Nanobody design against a STAS/SEC14 domain-containing protein

A tryptophan on a helix is the landmark of this site on a STAS/SEC14 domain-containing protein from Chromatiales. Around it lie a proline, lysines and a stretch of hydrophobic side chains. The binder is a 117-residue nanobody (VHH). Every structure and binding outcome here comes from computation, and none from experiment.

Target sequence: MIEQIQTGSPAILAFRLSGKLHDQDYRTFVPVIENAIAAAPGPVRLLVELIDFHGWDPKAAWDDFKLGIRHYADFERMALIGDKDWEAWMGQLAKPFTRATVRHFDAAEADAAWAWIREGT

Starting nanobody: EVQLVESGGGLVQTGGSLRLSCTASGSISRFNVMGWYRQVPGTQYELVAGIFSDGDTDYEDSVKGRFTISRDNAKNTLYLQMNSLKPEDTGMYYCAGLNPRRGIDSWGQGTQVTVSS

This is the structural model for those sequences.
Amino acid sequence: MIEQIQTGSPAILAFRLSGKLHDQDYRTFVPVIENAIAAAPGPVRLLVELIDFHGWDPKAAWDDFKLGIRHYADFERMALIGDKDWEAWMGQLAKPFTRATVRHFDAAEADAAWAWIREGT
Amino acid sequence: EVQLVESGGGLVQTGGSLRLSCTASGSISRFNVMGWYRQVPGTQYELVAGIFSDGDTDYEDSVKGRFTISRDNAKNTLYLQMNSLKPEDTGMYYCAGLNPRRGIDSWGQGTQVTVSS
């Protein structure tokens, strides 16, 4: 499941990812993120919170890859919040297809993640 | 880690054909999805085609009917047959293998395709 978190800023997008992601999750979420990118005056910042996250099915993984390729330069900061085998997932998610600075935060560091995403805004 | 190496690029006239290969250092059966993407340097990447482990495929509209993606698990190789090439197909072509549990698992260094008028 993908749920949008309200941020109070058009330059900051936030989402909560839970369970296993499917193609339908991306059909719902992709228009939201693309509209926000188009409306922003410059690159956006992204915060992603992983809650009991089980990865992607094959179609969702392809949808995520397509989104990353399309928006290679549209993000400047990405904060990923999660714990468990997160470093292994980060190695895969720290894609060569984004120009953004990507930082990982443990669940206990959520306040630090938000502070960093809002820094200088 | 599985290394991917692209080959088969080159210079070709408009209307010509090329076949790209992506050879893996290990089994490609570990990838649930493999695909091709491309870039003209200084521009955004563009998705080209993908193939799923069940044989289902996905193509960008700009290449449908002209390009065919395929794979041979026994040879650990992904292919892109490119027919009716156009100048706008010019770019560096990359392959990728995706594992849903690990995200993008591997990618290559690219092979140049240049289509002249």

Numbering runs sequentially along each chain and follows no antibody scheme. In the starting model, the binder's Val33, Leu47, Phe52, Asp58 and Leu98 surround the target's Trp62, while its framework Tyr37 and Tyr45 cover the patch around the target's Ile69 and Phe97. Each round alters the binder and is compared with the parent sequence, the best design up to that point.

The first round, Asn32→Met + Phe52→Trp + Asp58→Met, is predicted to bind far more weakly. In the parent, Asn32 of CDR1 rests on the target's Pro58, and Phe52 of CDR2 covers the target's Pro58, Lys59 and Trp62. Asp58, also in CDR2, hydrogen-bonds to Trp62 and forms a salt bridge with Lys66, a role methionine cannot fill. The variant has no reliable pose, and the substitutions cannot be judged separately.

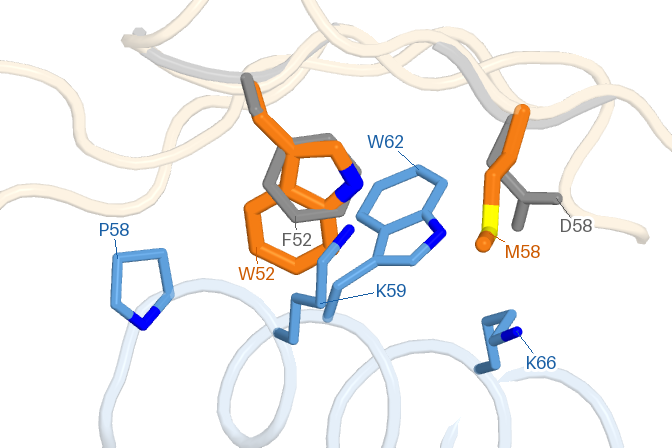
Phe52→Trp and Asp58→Met laid onto the parent pose near target Pro58, Lys59, Trp62 and Lys66, with old side chains gray, new ones orange and target residues blue. Only one of the repeated predictions is pictured each time, with dashes for its possible hydrogen bonds; the text follows the consensus of the predictions, so the two can differ.

With Asp58→Asn alone, predicted affinity decreases sharply. Asparagine is about the same size and can still hydrogen-bond, yet the model finds no convincing placement. The negative charge facing the target's Lys66 is probably an important part of what aspartate supplies.

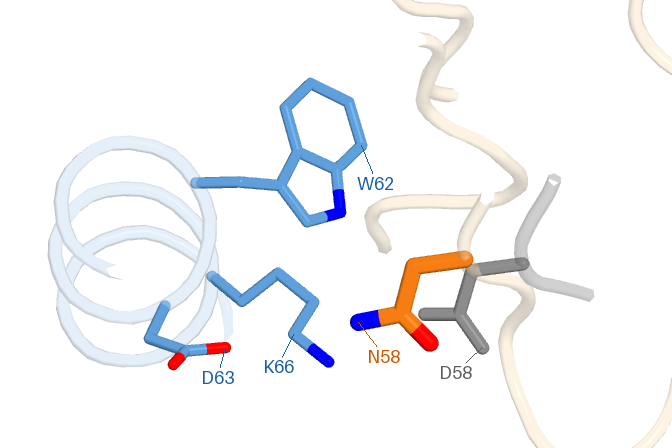
Asp58→Asn with target Trp62, Asp63 and Lys66.

Ala96→Pro, at the base of CDR3, is predicted to bind worse. Alanine only grazes the target's Phe65, so the old contact explains little, and the new pose is uncertain. Proline lacks a backbone NH and may disturb the strand leading into the loop.

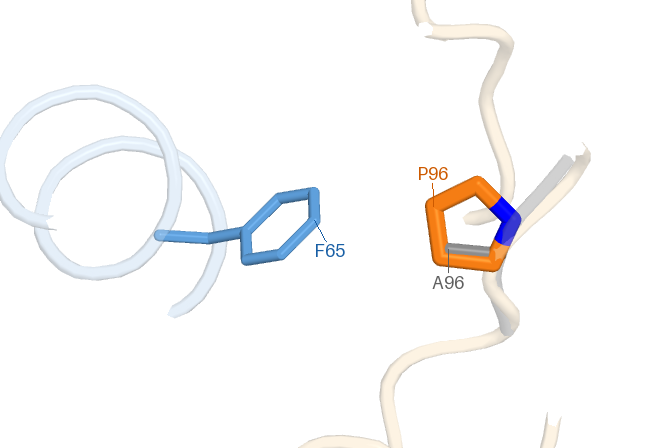
Ala96→Pro beside target Phe65.

For Phe52→Gly, predicted affinity is much lower. Glycine removes the ring lying against the target's Pro58, Lys59 and Trp62, and no dependable complex emerges. That nonpolar cover appears to help hold CDR2 on the helix.

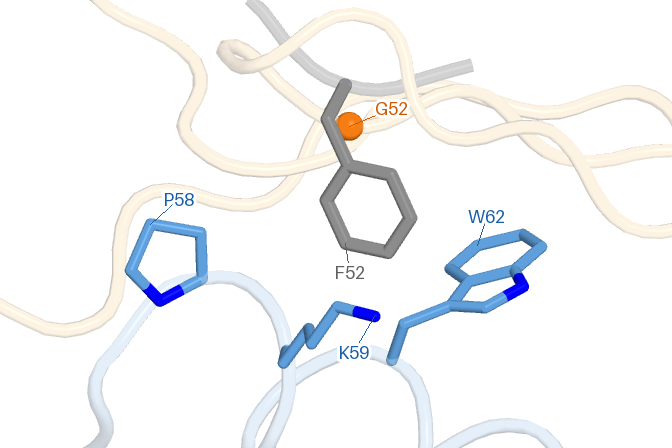
Phe52→Gly with target Pro58, Lys59 and Trp62.

Gly50→Ile + Asp58→Val + Ile104→Met is predicted to bind far worse. Gly50 of CDR2 skims the target's Trp62, and Ile104 of CDR3 sits against its Phe65 and Phe97. The variant cannot be placed with confidence. Losing aspartate could be enough to explain this, though crowding at position 50 or the more flexible methionine may contribute.

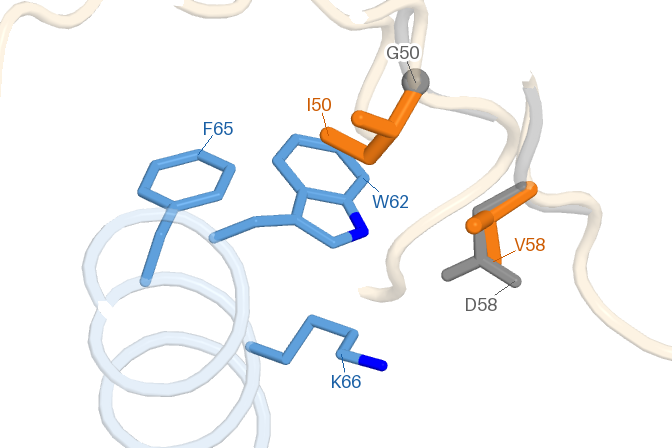
Asp58→Val and Gly50→Ile laid onto the parent pose near target Trp62, Phe65 and Lys66.

Gly103→Ser in CDR3 leaves predicted affinity about the same. Glycine has no consistent contact, whereas serine reaches the target's Trp89, but the binder's Val33 loses touch with the target's Pro58. The gain and loss may offset each other, and the parent is kept.

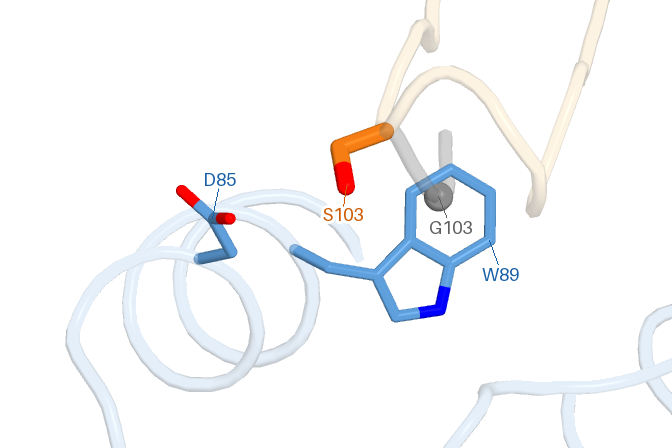
Gly103→Ser near target Asp85 and Trp89, with the old binder laid onto the new pose.

Phe52→Tyr likewise makes little difference to predicted binding. Tyrosine covers the target's Pro58, Lys59 and Trp62 just as phenylalanine does, suggesting that the ring does the work and the hydroxyl is merely tolerated. Phenylalanine stays.

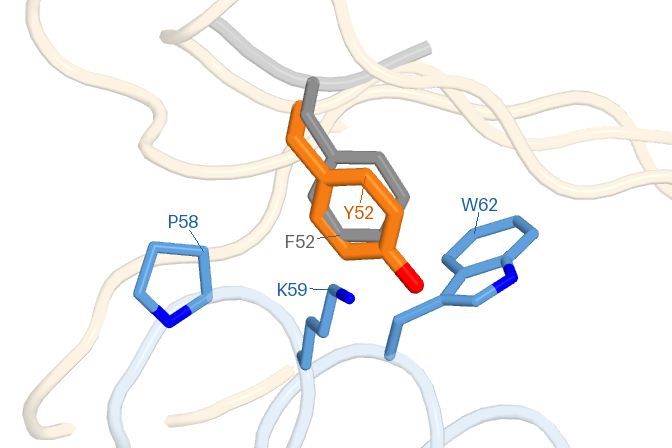
Phe52→Tyr with target Pro58, Lys59 and Trp62.

After Gly35→Asn in CDR1, predicted affinity falls steeply. Glycine makes only glancing contact with the target's Trp62, and the variant has no trustworthy pose. A plausible reading is that the absence of a side chain leaves room for the target's indole ring.

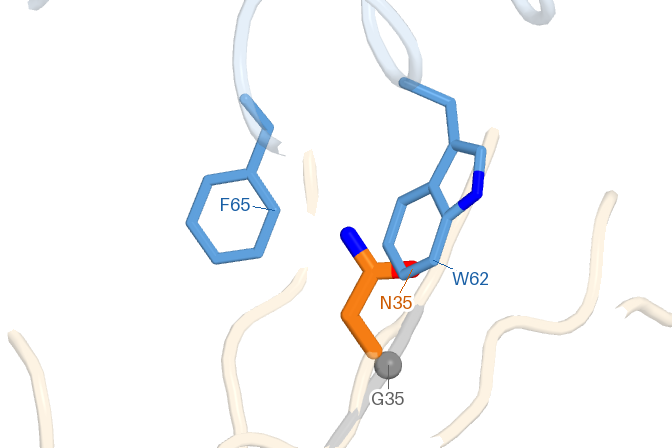
Gly35→Asn laid onto the parent pose near target Trp62 and Phe65.

Asn32→Asp + Asp56→Glu + Pro100→Val is predicted to bind more tightly. Asp32 keeps asparagine's contact with the target's Pro58. In CDR2, Asp56 hardly reaches the target's Lys59, while glutamate, one carbon longer, forms a salt bridge with it. In CDR3, Pro100 lies against the target's Trp56 with a backbone-to-backbone hydrogen bond; valine gives up both interactions and settles on Pro58. The salt bridge is an attractive explanation, but no variant isolates it. All three substitutions pass into the new parent sequence.

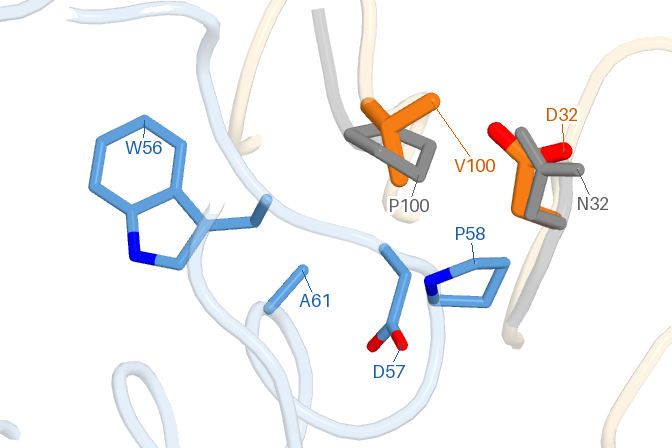
Pro100→Val and Asn32→Asp with target Trp56, Asp57, Pro58 and Ala61.

Against this parent, Phe52→Leu + Glu56→Tyr + Asp58→Glu has much lower predicted affinity. Together they replace the ring over the target's Pro58, Lys59 and Trp62, remove the charge paired with Lys59, and lengthen the acid that meets Trp62 and Lys66. No credible pose results. Keeping a negative charge at position 58 does not rescue this combination, although glutamate's own effect is unknown.

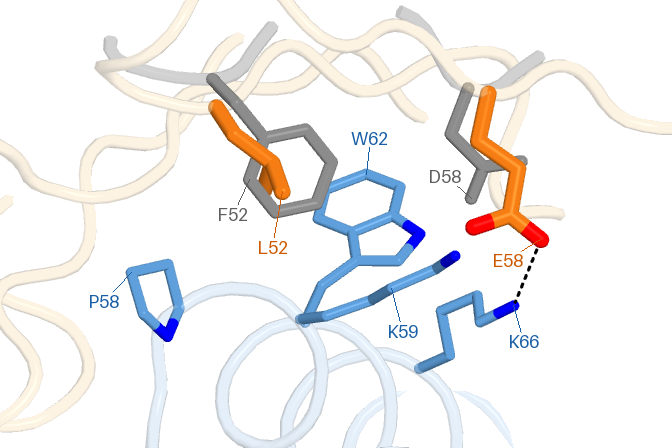
Asp58→Glu and Phe52→Leu with target Pro58, Lys59, Trp62 and Lys66.

Val33→Leu in CDR1 is predicted to bind much more weakly. Leucine touches the target's Pro58 and Trp62 just as valine does, but the binder's Leu98 loses its contact with the target's Phe65. The longer side chain may upset neighboring packing, though the contacts hardly account for so large a drop.

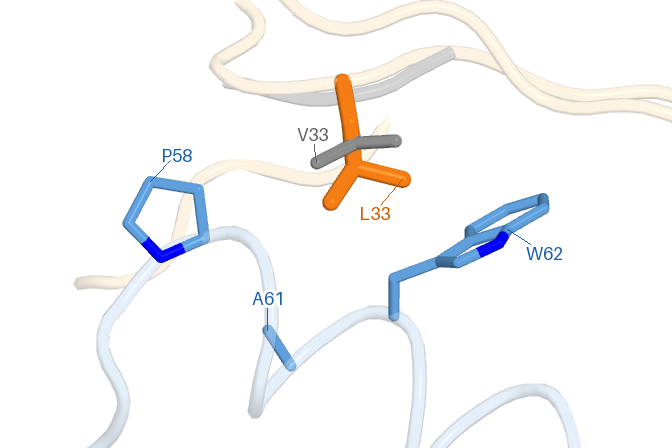
Val33→Leu with target Pro58, Ala61 and Trp62.

With Leu98→Trp in CDR3, predicted affinity decreases. Tryptophan retains leucine's contacts with the target's Ala61, Trp62 and Phe65 and adds Gln92. Elsewhere, the binder's Gln44 picks up the target's Tyr72, Val100 picks up Ala61, and Tyr45 gains Phe97 while losing Ile69. The bulky ring seems to shift the wider interface, and the added contacts do not amount to a better fit.

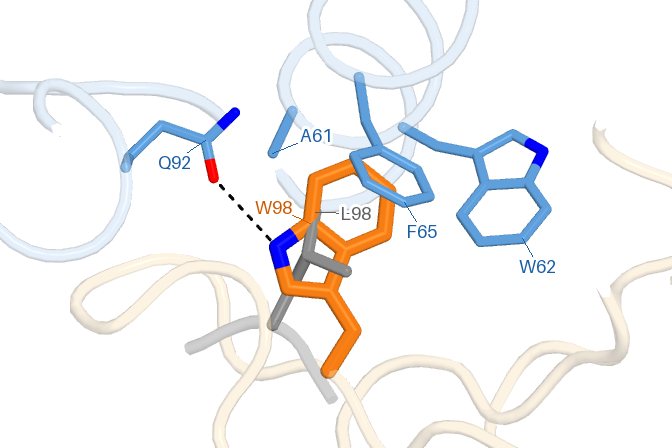
Leu98→Trp with target Ala61, Trp62, Phe65 and Gln92.

Leu98→Phe is also predicted to bind worse. Phenylalanine keeps the target's Ala61 and reaches Gln92 but leaves Trp62 and Phe65, and the binder's Tyr45 again parts from the target's Ile69. That shared loss suggests that an aromatic ring here disturbs how the framework sits.

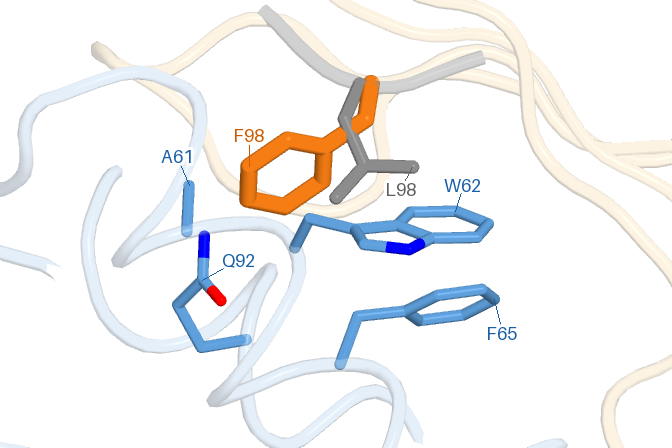
Leu98→Phe with target Ala61, Trp62, Phe65 and Gln92.

Predicted affinity is lower for Val33→Trp + Asp58→Met + Ile104→Leu. The nanobody adopts a different pose, in which position 33 moves from the target's Pro58 and Trp62 to Phe65 and Ile69. Met58 lies against Ile69 in place of aspartate's polar bonds to Trp62 and Lys66, and Leu104 has no steady partner where isoleucine had Phe65 and Phe97. With the whole binder repositioned, these contacts say little about any single substitution.

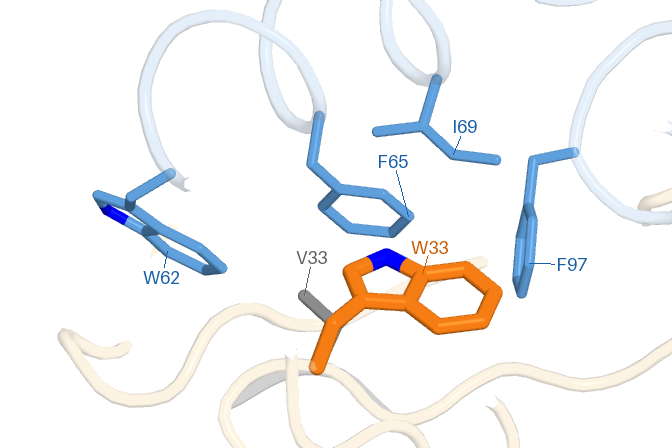
Val33→Trp near target Trp62, Phe65, Ile69 and Phe97, with the old binder laid onto the new pose.

Gly50→Ile + Leu98→Gly + Ile104→Val brings a large decrease in predicted affinity. It adds bulk beside the target's Trp62, strips away the side chain covering Ala61, Trp62 and Phe65, and shortens the one on Phe65 and Phe97. The model settles on no clear pose. Crowding and lost hydrophobic packing are both possible causes.

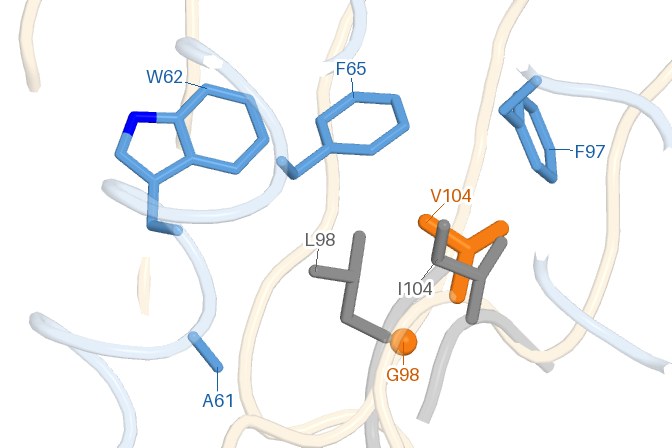
Ile104→Val and Leu98→Gly laid onto the parent pose near target Ala61, Trp62, Phe65 and Phe97.

With Leu98→Ile, predicted affinity increases. Isoleucine keeps the target's Trp62 and Phe65 and lets go of Ala61, so the contacts alone do not explain the gain. It has leucine's volume but branches closer to the backbone, which may fit these rings better or steady CDR3. The substitution is kept.

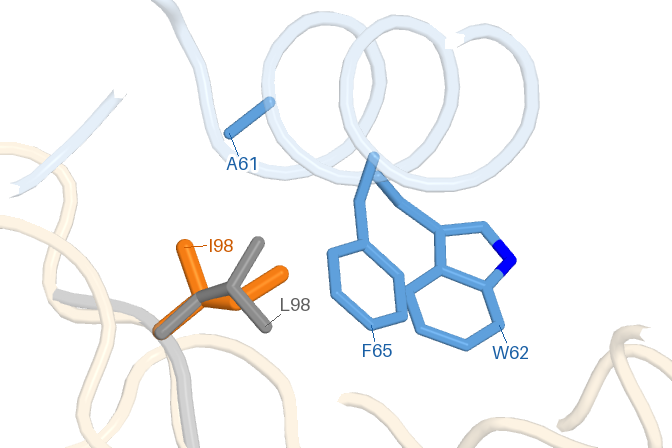
Leu98→Ile with target Ala61, Trp62 and Phe65.

The best design overall carries Asn32→Asp + Asp56→Glu + Leu98→Ile + Pro100→Val. It is predicted to bind far better than the starting nanobody, with moderate confidence in the modelled interface. In this model the binder's Ala96 also rests on the target's Phe65, Ile104 extends to Leu93, and Arg101 makes a backbone hydrogen bond to Trp89.

Final nanobody: EVQLVESGGGLVQTGGSLRLSCTASGSISRFDVMGWYRQVPGTQYELVAGIFSDGETDYEDSVKGRFTISRDNAKNTLYLQMNSLKPEDTGMYYCAGINVRRGIDSWGQGTQVTVSS

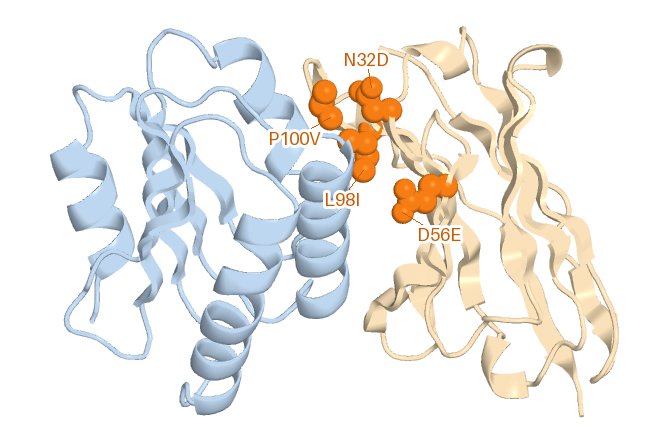
The final complex, with the target pale blue, the binder pale orange and side chains that differ from the start as orange spheres.

The predictions favor a binder that fits closely around the target's Trp62 and Phe65 and offers acids to the nearby lysines. On the binder, that means aspartate at 58 for Trp62 and Lys66, phenylalanine or tyrosine at 52 over Pro58, Lys59 and Trp62, and compact branched side chains in Val33 and Ile98. Glu56, paired with Lys59, is favored as part of a set with Asp32 and Val100. The framework's Tyr37, Tyr45, Leu47 and Trp107 supply further hydrophobic contact but are never varied, and Ile104 and Gly50 are changed only in combinations, all predicted to bind worse.

The predictions argue against neutralizing Asp58, removing the side chain at 52, lengthening Val33, placing an aromatic ring at 98, and introducing asparagine at 35 or proline at 96. On this surface, they favor shape and well-placed charge over added bulk.